The target is a DUF3168 domain-containing protein.

Target sequence: MGTKERLTYVYGLLNQVLPGHVHYALYVTDNAEPPFIVYQELSKNPKIYADDSYLVKQVTIQITLVTKTKDTTIESSLEEVLQNAGIDFRMISEYSVIDTGIYRVYEIKMEEIKNEQ

Starting nanobody sequence: QVQLVESGGGSVQAGGSLRLSCAASGQISSLAPMGWFRQAPGKEREGVAALIVDVGRRYYADSVKGRFTVSLDNAKNTVYLQMNSLKPEDTALYYCAAPSFSSSITFSEESFSYWGQGTQVTVSA

This is the structural model for those sequences.
Amino acid sequence: MGTKERLTYVYGLLNQVLPGHVHYALYVTDNAEPPFIVYQELSKNPKIYADDSYLVKQVTIQITLVTKTKDTTIESSLEEVLQNAGIDFRMISEYSVIDTGIYRVYEIKMEEIKNEQ
Amino acid sequence: QVQLVESGGGSVQAGGSLRLSCAASGQISSLAPMGWFRQAPGKEREGVAALIVDVGRRYYADSVKGRFTVSLDNAKNTVYLQMNSLKPEDTALYYCAAPSFSSSITFSEESFSYWGQGTQVTVSA
């Protein structure tokens, strides 16, 4: 699965949680009102090697959920969608910014097999 | 261990423009808000603008809204402050800042633990 297909797939999953309120990081505007989700691909790292080449890369994607107040219903929906898709995830931070919302940051790991590129 | 270096300060006539840069280095696992602050002689340091890097959202003090723009270059790990329509009242030492990791962040000096050395902006009438 190449980058375009992967990002489209992840968009589709996140769009189940907040239909119409999912953005890739470069497209978030100053006027987006919570709740919304932002995602972006951070890295591709070789995981398994053979003869100085890789067989599997690990892809890291950051997902940030923004809510006006703490909303465990949306959080659970997001986590359930990821779990049902078999995607490894973890919450890496959660912070509030006064008068702007609560920012819950997840990191997900996906694998890219060399022959699928 | 975050290090911040400002650049781009200088002298300009009222109505002019300057662009400040803040290069960040060190280990950052999640980018919380990065902020721009300024301190005029004899005054307290005040917040000017902020960027919530994880989502690209920007905030401005009322005194600079419409004139200043903050932006990010992810590839260079650099935050910019574009300052247009400068006024003599904008004369100050400008700092970029990053918070220590915490669960609650305000855009006040108390939320920020990492500071650059500052870059001087002087606006003449």

Every structure and binding outcome here is a computed prediction, not a measurement.

Trial 1. Statement: changing the binder's isoleucine 105 to leucine and phenylalanine 107 to valine would impair recognition of the target. True?

Prediction: True, modelled recognition is impaired, and the starting design remains the running best. In the binder's CDR3 loop, Ile105 rests against target Tyr95 and forms backbone hydrogen bonds with target Ser96 and Ile98, while Phe107 covers target Val97. The variant cannot be placed reliably, perhaps because its side chains fit this strand less well.

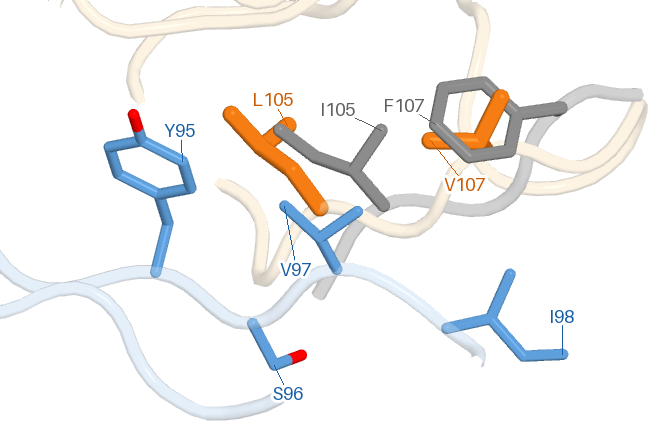
Isoleucine 105 to leucine and phenylalanine 107 to valine, with old side chains gray, new ones orange and target Tyr95 through Ile98 blue. The close-ups each come from a single predicted structure, whose polar contacts are dashed; some don't hold up in repeat predictions, and the text doesn't count them.

Trial 2. What does changing aspartate 54 to alanine and phenylalanine 101 to proline do to binding?

Prediction: It strengthens modelled binding, and both substitutions carry forward. In CDR2, Asp54 hydrogen-bonds to target Gln62 and Tyr95, which Ala54 only grazes. However, binder Ser29 gains a backbone hydrogen bond to target Gln62, and binder Pro33 meets target Tyr95. Neither residue at CDR3 position 101 makes lasting contact. Removing a charge from partly nonpolar surroundings may help, as may stiffening CDR3.

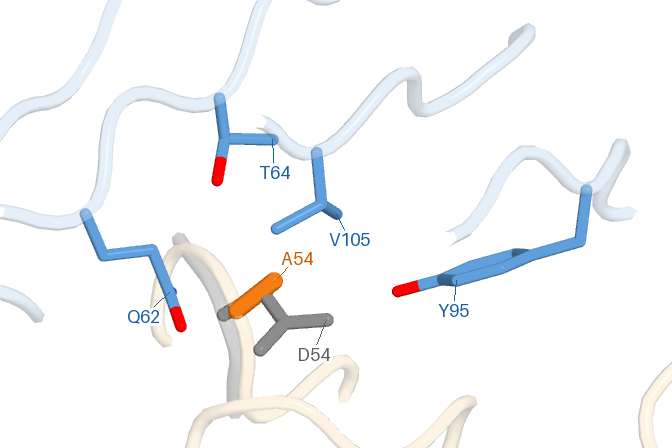
Aspartate 54 to alanine, with target Gln62, Thr64, Tyr95 and Val105.

Trial 3. How do serine 30 to threonine and valine 55 to proline rate for binding?

Prediction: Very harmful, most likely, and neither is kept. Ser30 in CDR1 only skims the target, but Val55 in CDR2 nestles against target Val38, Thr64 and Tyr103. No dependable bound structure emerges, possibly because proline distorts the loop at this largely hydrophobic patch.

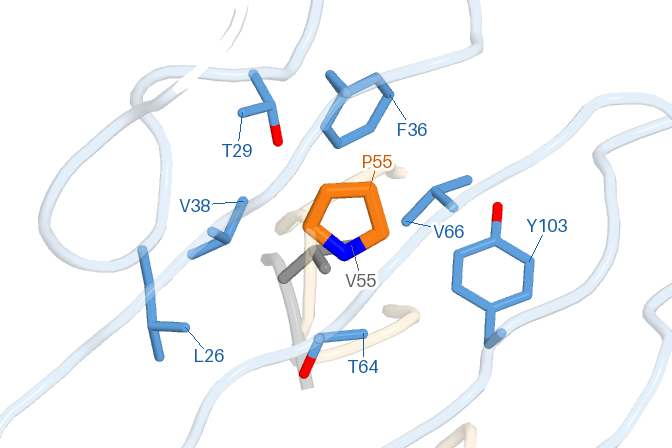
Valine 55 to proline, overlaid on the earlier design's pose, with target Phe36, Val38, Thr64 and Tyr103.

Trial 4. Does changing leucine 31 to isoleucine and alanine 54 to lysine make a better binder?

Prediction: No, a far worse one is expected, and the pair is dropped. Leu31 in CDR1 brushes target Tyr95, and binder Ala54 lies near target Val38, Thr64 and Val105. The variant's placement is uncertain, but a long, charged lysine may be hard to accommodate there.

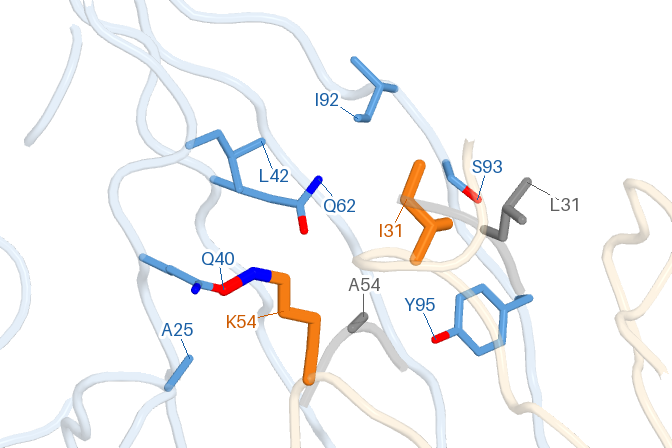
Alanine 54 to lysine and leucine 31 to isoleucine, with target Gln40, Gln62, Ile92 and Tyr95.

Trial 5. Is the variant with alanine 54 to tyrosine and arginine 57 to glutamine an improvement over the running best?

Prediction: No, it is a large step backward in computed binding and is discarded. In CDR2, Arg57 hydrogen-bonds to the backbone of target Asp30 and Ala32 and leans on target Phe36. The variant has no trustworthy arrangement on the target, so crowding by tyrosine and glutamine's shorter reach are only possible causes.

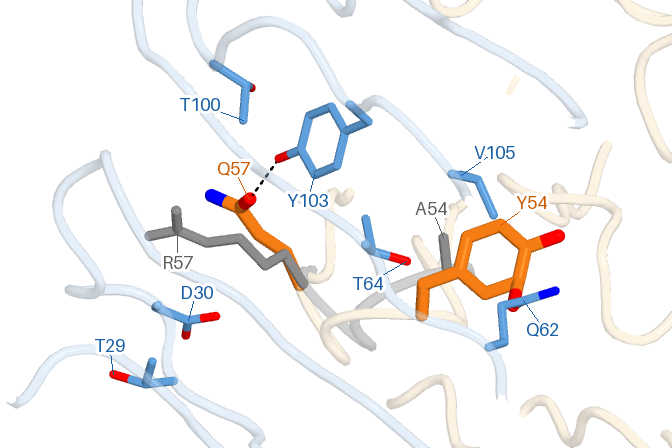
Arginine 57 to glutamine and alanine 54 to tyrosine, with target Asp30, Gln62, Thr64 and Tyr103.

Trial 6. Statement: changing serine 30 to proline and threonine 106 to alanine would impair recognition of the target. True?

Prediction: Not true; modelled recognition stays about steady, and the running best stands. In CDR3, Ala106 retains little of threonine's contact with target Ile98. In CDR1, Pro30 makes no lasting contact and Ser29 loses its bond to target Gln62, but Leu31 settles against target Ile92 and Val105, which may compensate.

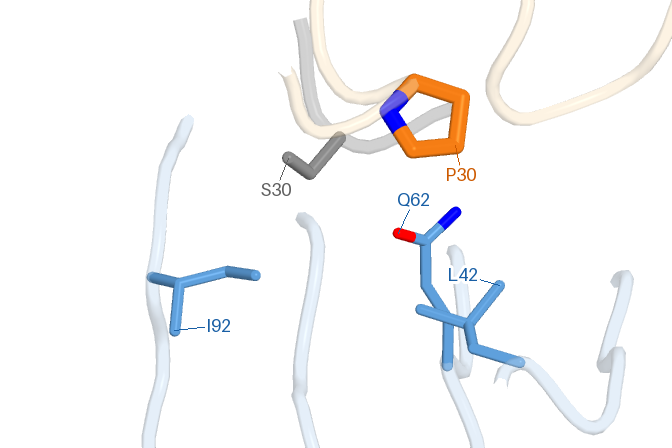
Serine 30 to proline, with target Leu42, Gln62 and Ile92.

Trial 7. What does changing proline 33 to isoleucine and serine 104 to glutamate do to binding?

Prediction: It greatly strengthens computed binding, and both substitutions carry forward. In CDR1, Pro33 lies against target Tyr95 and Val97, whereas Ile33 only grazes the latter. CDR3 position 104 touches target Ser96 lightly either way. Binder Ile52 and Phe107 gain contact with target Thr100, but binder Arg57 leaves target Phe36 and binder Arg58 loses its salt bridge to target Asp30. These contacts do not explain so large a gain.

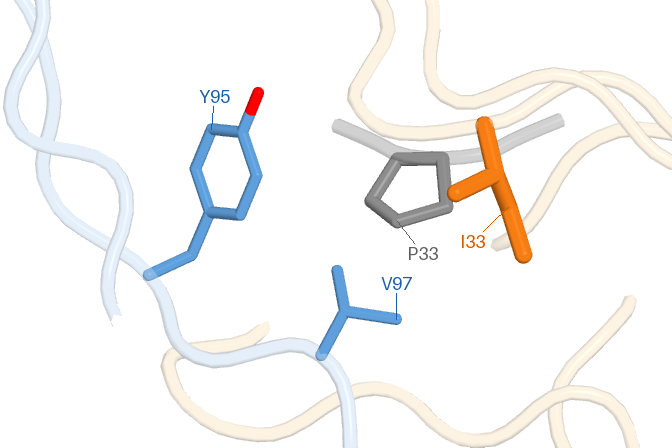
Proline 33 to isoleucine, with target Tyr95 and Val97.

Trial 8. How do glycine 56 to asparagine and proline 99 to valine rate for binding?

Prediction: Beneficial, most likely, and both join the running best. In CDR2, Gly56 merely brushes target Leu26, whereas Asn56 hydrogen-bonds to the backbone of target Ala25, rests on target Val28 and pairs backbones with target Thr29. Binder Val55 and Arg58 also gain contacts with this loop. CDR3 position 99 makes no lasting contact either way, though an indirect contribution remains possible.

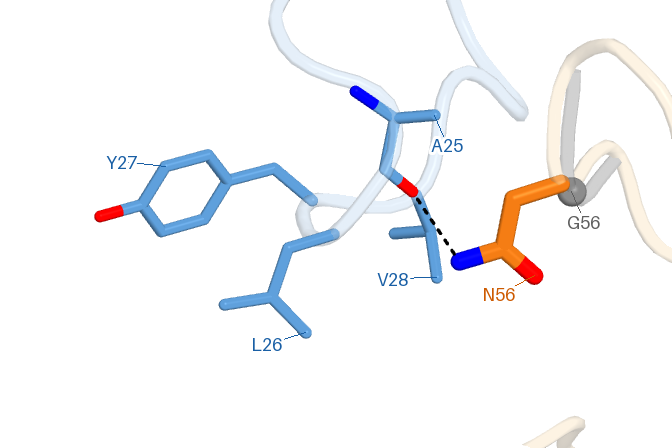
Glycine 56 to asparagine, with target Ala25 through Val28.

Trial 9. Does changing arginine 58 to serine and phenylalanine 107 to serine make a better binder?

Prediction: No, a worse one is expected, and neither is kept. In the running best, Arg58 in CDR2 lies against target Val28 and again forms a salt bridge with target Asp30, which uncharged serine scarcely reaches. Binder Ser107 gives up the ring's hydrophobic contact with target Val97. Either loss could matter.

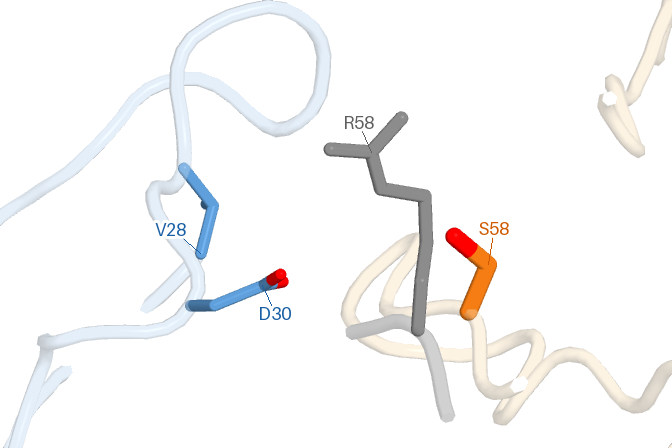
Arginine 58 to serine, with target Val28 and Asp30.

Trial 10. Is the variant with arginine 57 to threonine and serine 102 to glycine an improvement over the running best?

Prediction: No, its modelled binding is about on par, and it is not adopted. Binder Thr57 hydrogen-bonds to target Thr29, perhaps offsetting the loss of arginine's bonds to target Asp30 and Ala32 and of some binder Asn56 contacts. CDR3 position 102 skims target Glu94 through Ser96 either way.

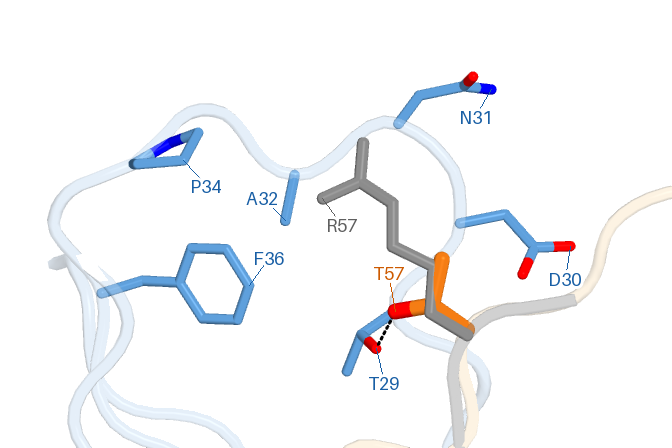
Arginine 57 to threonine, with target Thr29, Asp30, Ala32 and Phe36.

Trial 11. Statement: changing valine 55 to threonine and serine 102 to threonine would impair recognition of the target. True?

Prediction: True, computed recognition is severely impaired, and the pair is dropped. Binder Val55 fits against target Phe36, Val38, Thr64 and Tyr103, and its backbone bonds to target Thr29. Threonine keeps only target Val38 and Tyr103, and binder Asn56 loses its hold on the target loop. Contacts at binder position 102 stay faint. Threonine resembles valine in shape, so its hydroxyl may be what suits this patch poorly.

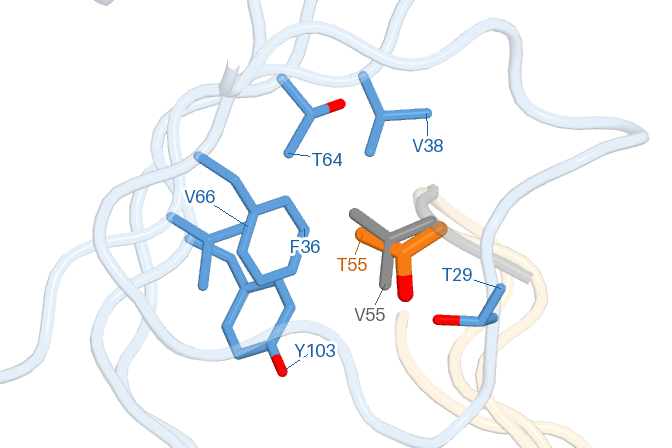
Valine 55 to threonine, with target Phe36, Val38, Thr64 and Tyr103.

Trial 12. What does changing valine 55 to leucine and phenylalanine 107 to valine do to binding?

Prediction: It sharply weakens modelled binding, and the running best stands. Binder Leu55 loses target Thr29 and Thr64, while binder Asn56 loses target Ala25 and Val28, suggesting that the longer side chain displaces CDR2. Binder Val107 also hardly reaches target Val97, which phenylalanine covers.

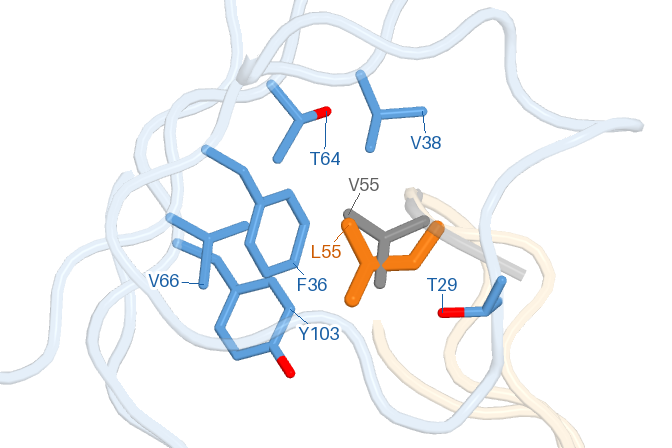
Valine 55 to leucine, with target Thr29, Phe36, Val38, Thr64 and Tyr103.

Trial 13. How do tyrosine 59 to glutamate and phenylalanine 107 to tyrosine rate for binding?

Prediction: Neutral, most likely, and neither carries forward. Binder Tyr107 keeps an aromatic ring on target Val97. In CDR2, Glu59 loses tyrosine's contact with target Thr100, but Arg57 picks it up, perhaps compensating. Binder Asn56 loses its hydrogen bonds without an evident net cost.

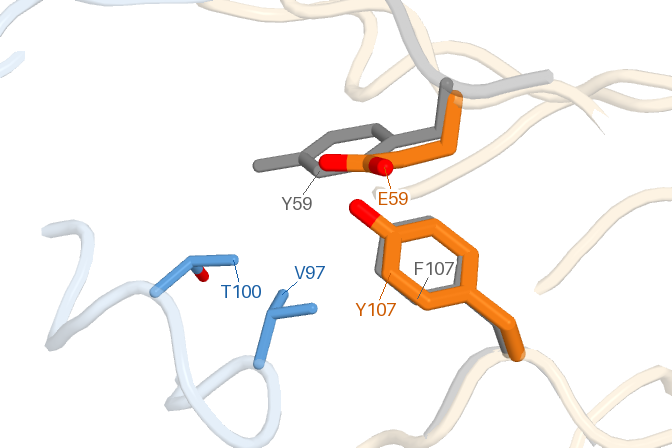
Phenylalanine 107 to tyrosine and tyrosine 59 to glutamate, with target Val97 and Thr100.

Trial 14. Does changing valine 55 to tryptophan and arginine 58 to histidine make a better binder?

Prediction: No, a much worse one is expected, and it is discarded. Binder Trp55 reaches target Val28 and Ala32 but loses valine's contacts with target Thr29 and Thr64, and its bulk may push binder Asn56 aside. Binder His58 also forfeits the salt bridge to target Asp30.

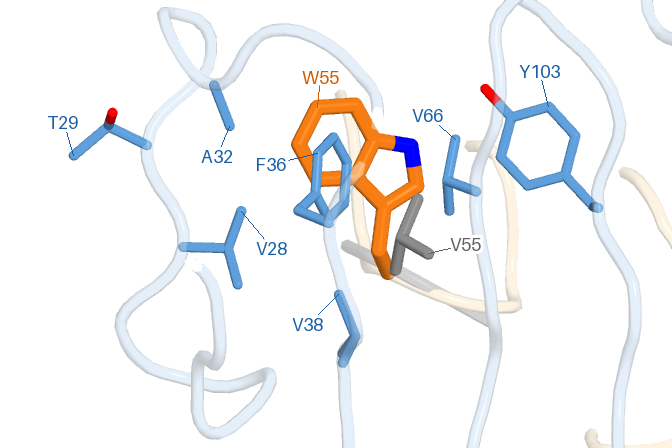
Valine 55 to tryptophan, with target Val28, Ala32, Phe36, Val38 and Tyr103.

Trial 15. Is the variant with asparagine 56 to glycine and proline 101 to phenylalanine an improvement over the running best?

Prediction: No, computed binding takes a large step backward, and neither reversion is kept. Binder Gly56 trades asparagine's contacts with target Ala25, Val28 and Thr29 for a light touch on target Leu26, and binder Val55 and Arg57 lose contacts too. Binder position 101 meets target Ser93 and Tyr95 either way. A looser CDR2 is a plausible cause, though losing proline's rigidity may contribute.

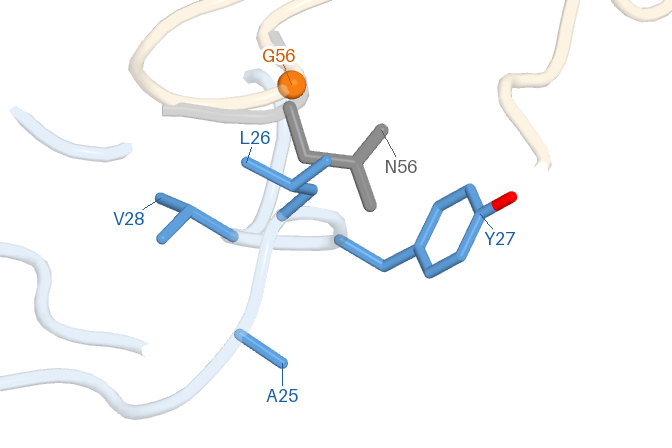
Asparagine 56 to glycine, with target Ala25 through Val28.

Trial 16. Statement: changing arginine 57 to proline and serine 102 to arginine would impair recognition of the target. True?

Prediction: True, modelled recognition suffers greatly, and both are dropped. Binder Pro57 loses arginine's contacts with target Thr29, Asp30 and Ala32, and binder Val55 and Asn56 lose their hydrogen bonds to that loop. Proline restricts the backbone and lacks an amide hydrogen, so it may misshape CDR2. Binder Arg102, like serine, only skims the target.

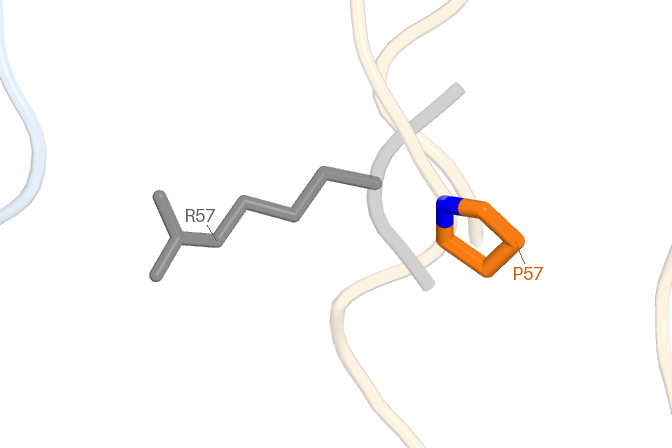
Arginine 57 to proline, with the old binder overlaid on the new pose.

Trial 17. What does changing isoleucine 52 to tyrosine and valine 55 to isoleucine do to binding?

Prediction: It greatly weakens computed binding, and neither is kept. In CDR2, Ile52 sits against target Val97 and Tyr103, sharing the latter with binder Val55. The variant cannot be positioned with confidence; enlarging both residues may overfill a snug site.

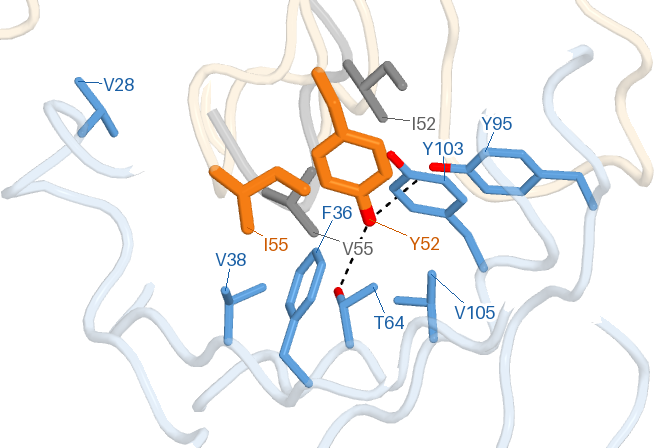
Valine 55 to isoleucine and isoleucine 52 to tyrosine, with target Phe36, Val38, Tyr95 and Tyr103.

The overall best design comes from trial 8 and is predicted to bind far better than the start. It carries proline 33 to isoleucine, aspartate 54 to alanine, glycine 56 to asparagine, proline 99 to valine, phenylalanine 101 to proline and serine 104 to glutamate.

Final sequence: QVQLVESGGGSVQAGGSLRLSCAASGQISSLAIMGWFRQAPGKEREGVAALIVAVNRRYYADSVKGRFTVSLDNAKNTVYLQMNSLKPEDTALYYCAAVSPSSEITFSEESFSYWGQGTQVTVSA

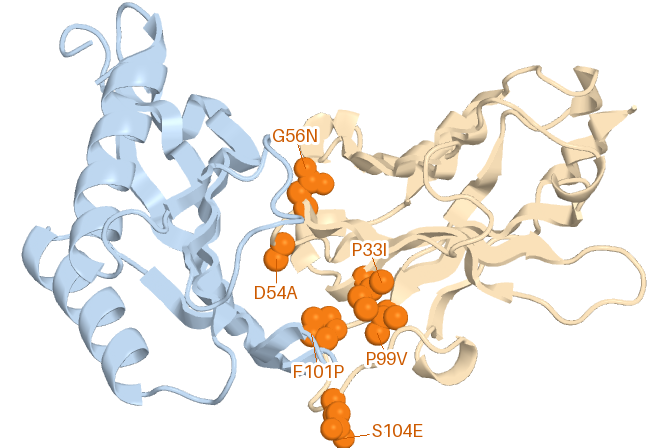
The final complex, with the target pale blue, the binder pale orange and side chains that differ from the start as orange spheres.

The predictions favor a binder that holds this target mainly through CDR2 and CDR3, although paired substitutions leave individual contributions inferred. In CDR2, they favor hydrophobic Ile52, small Ala54 and compact, nonpolar Val55 against the target's sheet, with hydrogen-bonding Asn56 and positively charged Arg58 along the target loop from Ala25 to Ala32. Binder position 57 accepts arginine or threonine, each bonding to that loop.

In CDR3, they favor backbone pairing of Ser103 and Ile105 with the target's Ser96 to Ile98 stretch, and an aromatic residue at 107 over target Val97. Binder Ile33, Val99, Pro101 and Glu104 accompany predicted gains for less clear reasons. The predictions argue against long or bulky residues at binder position 54, any tested replacement of Val55, glycine at 56, proline at 57, losing the charge at 58 and small side chains at 107.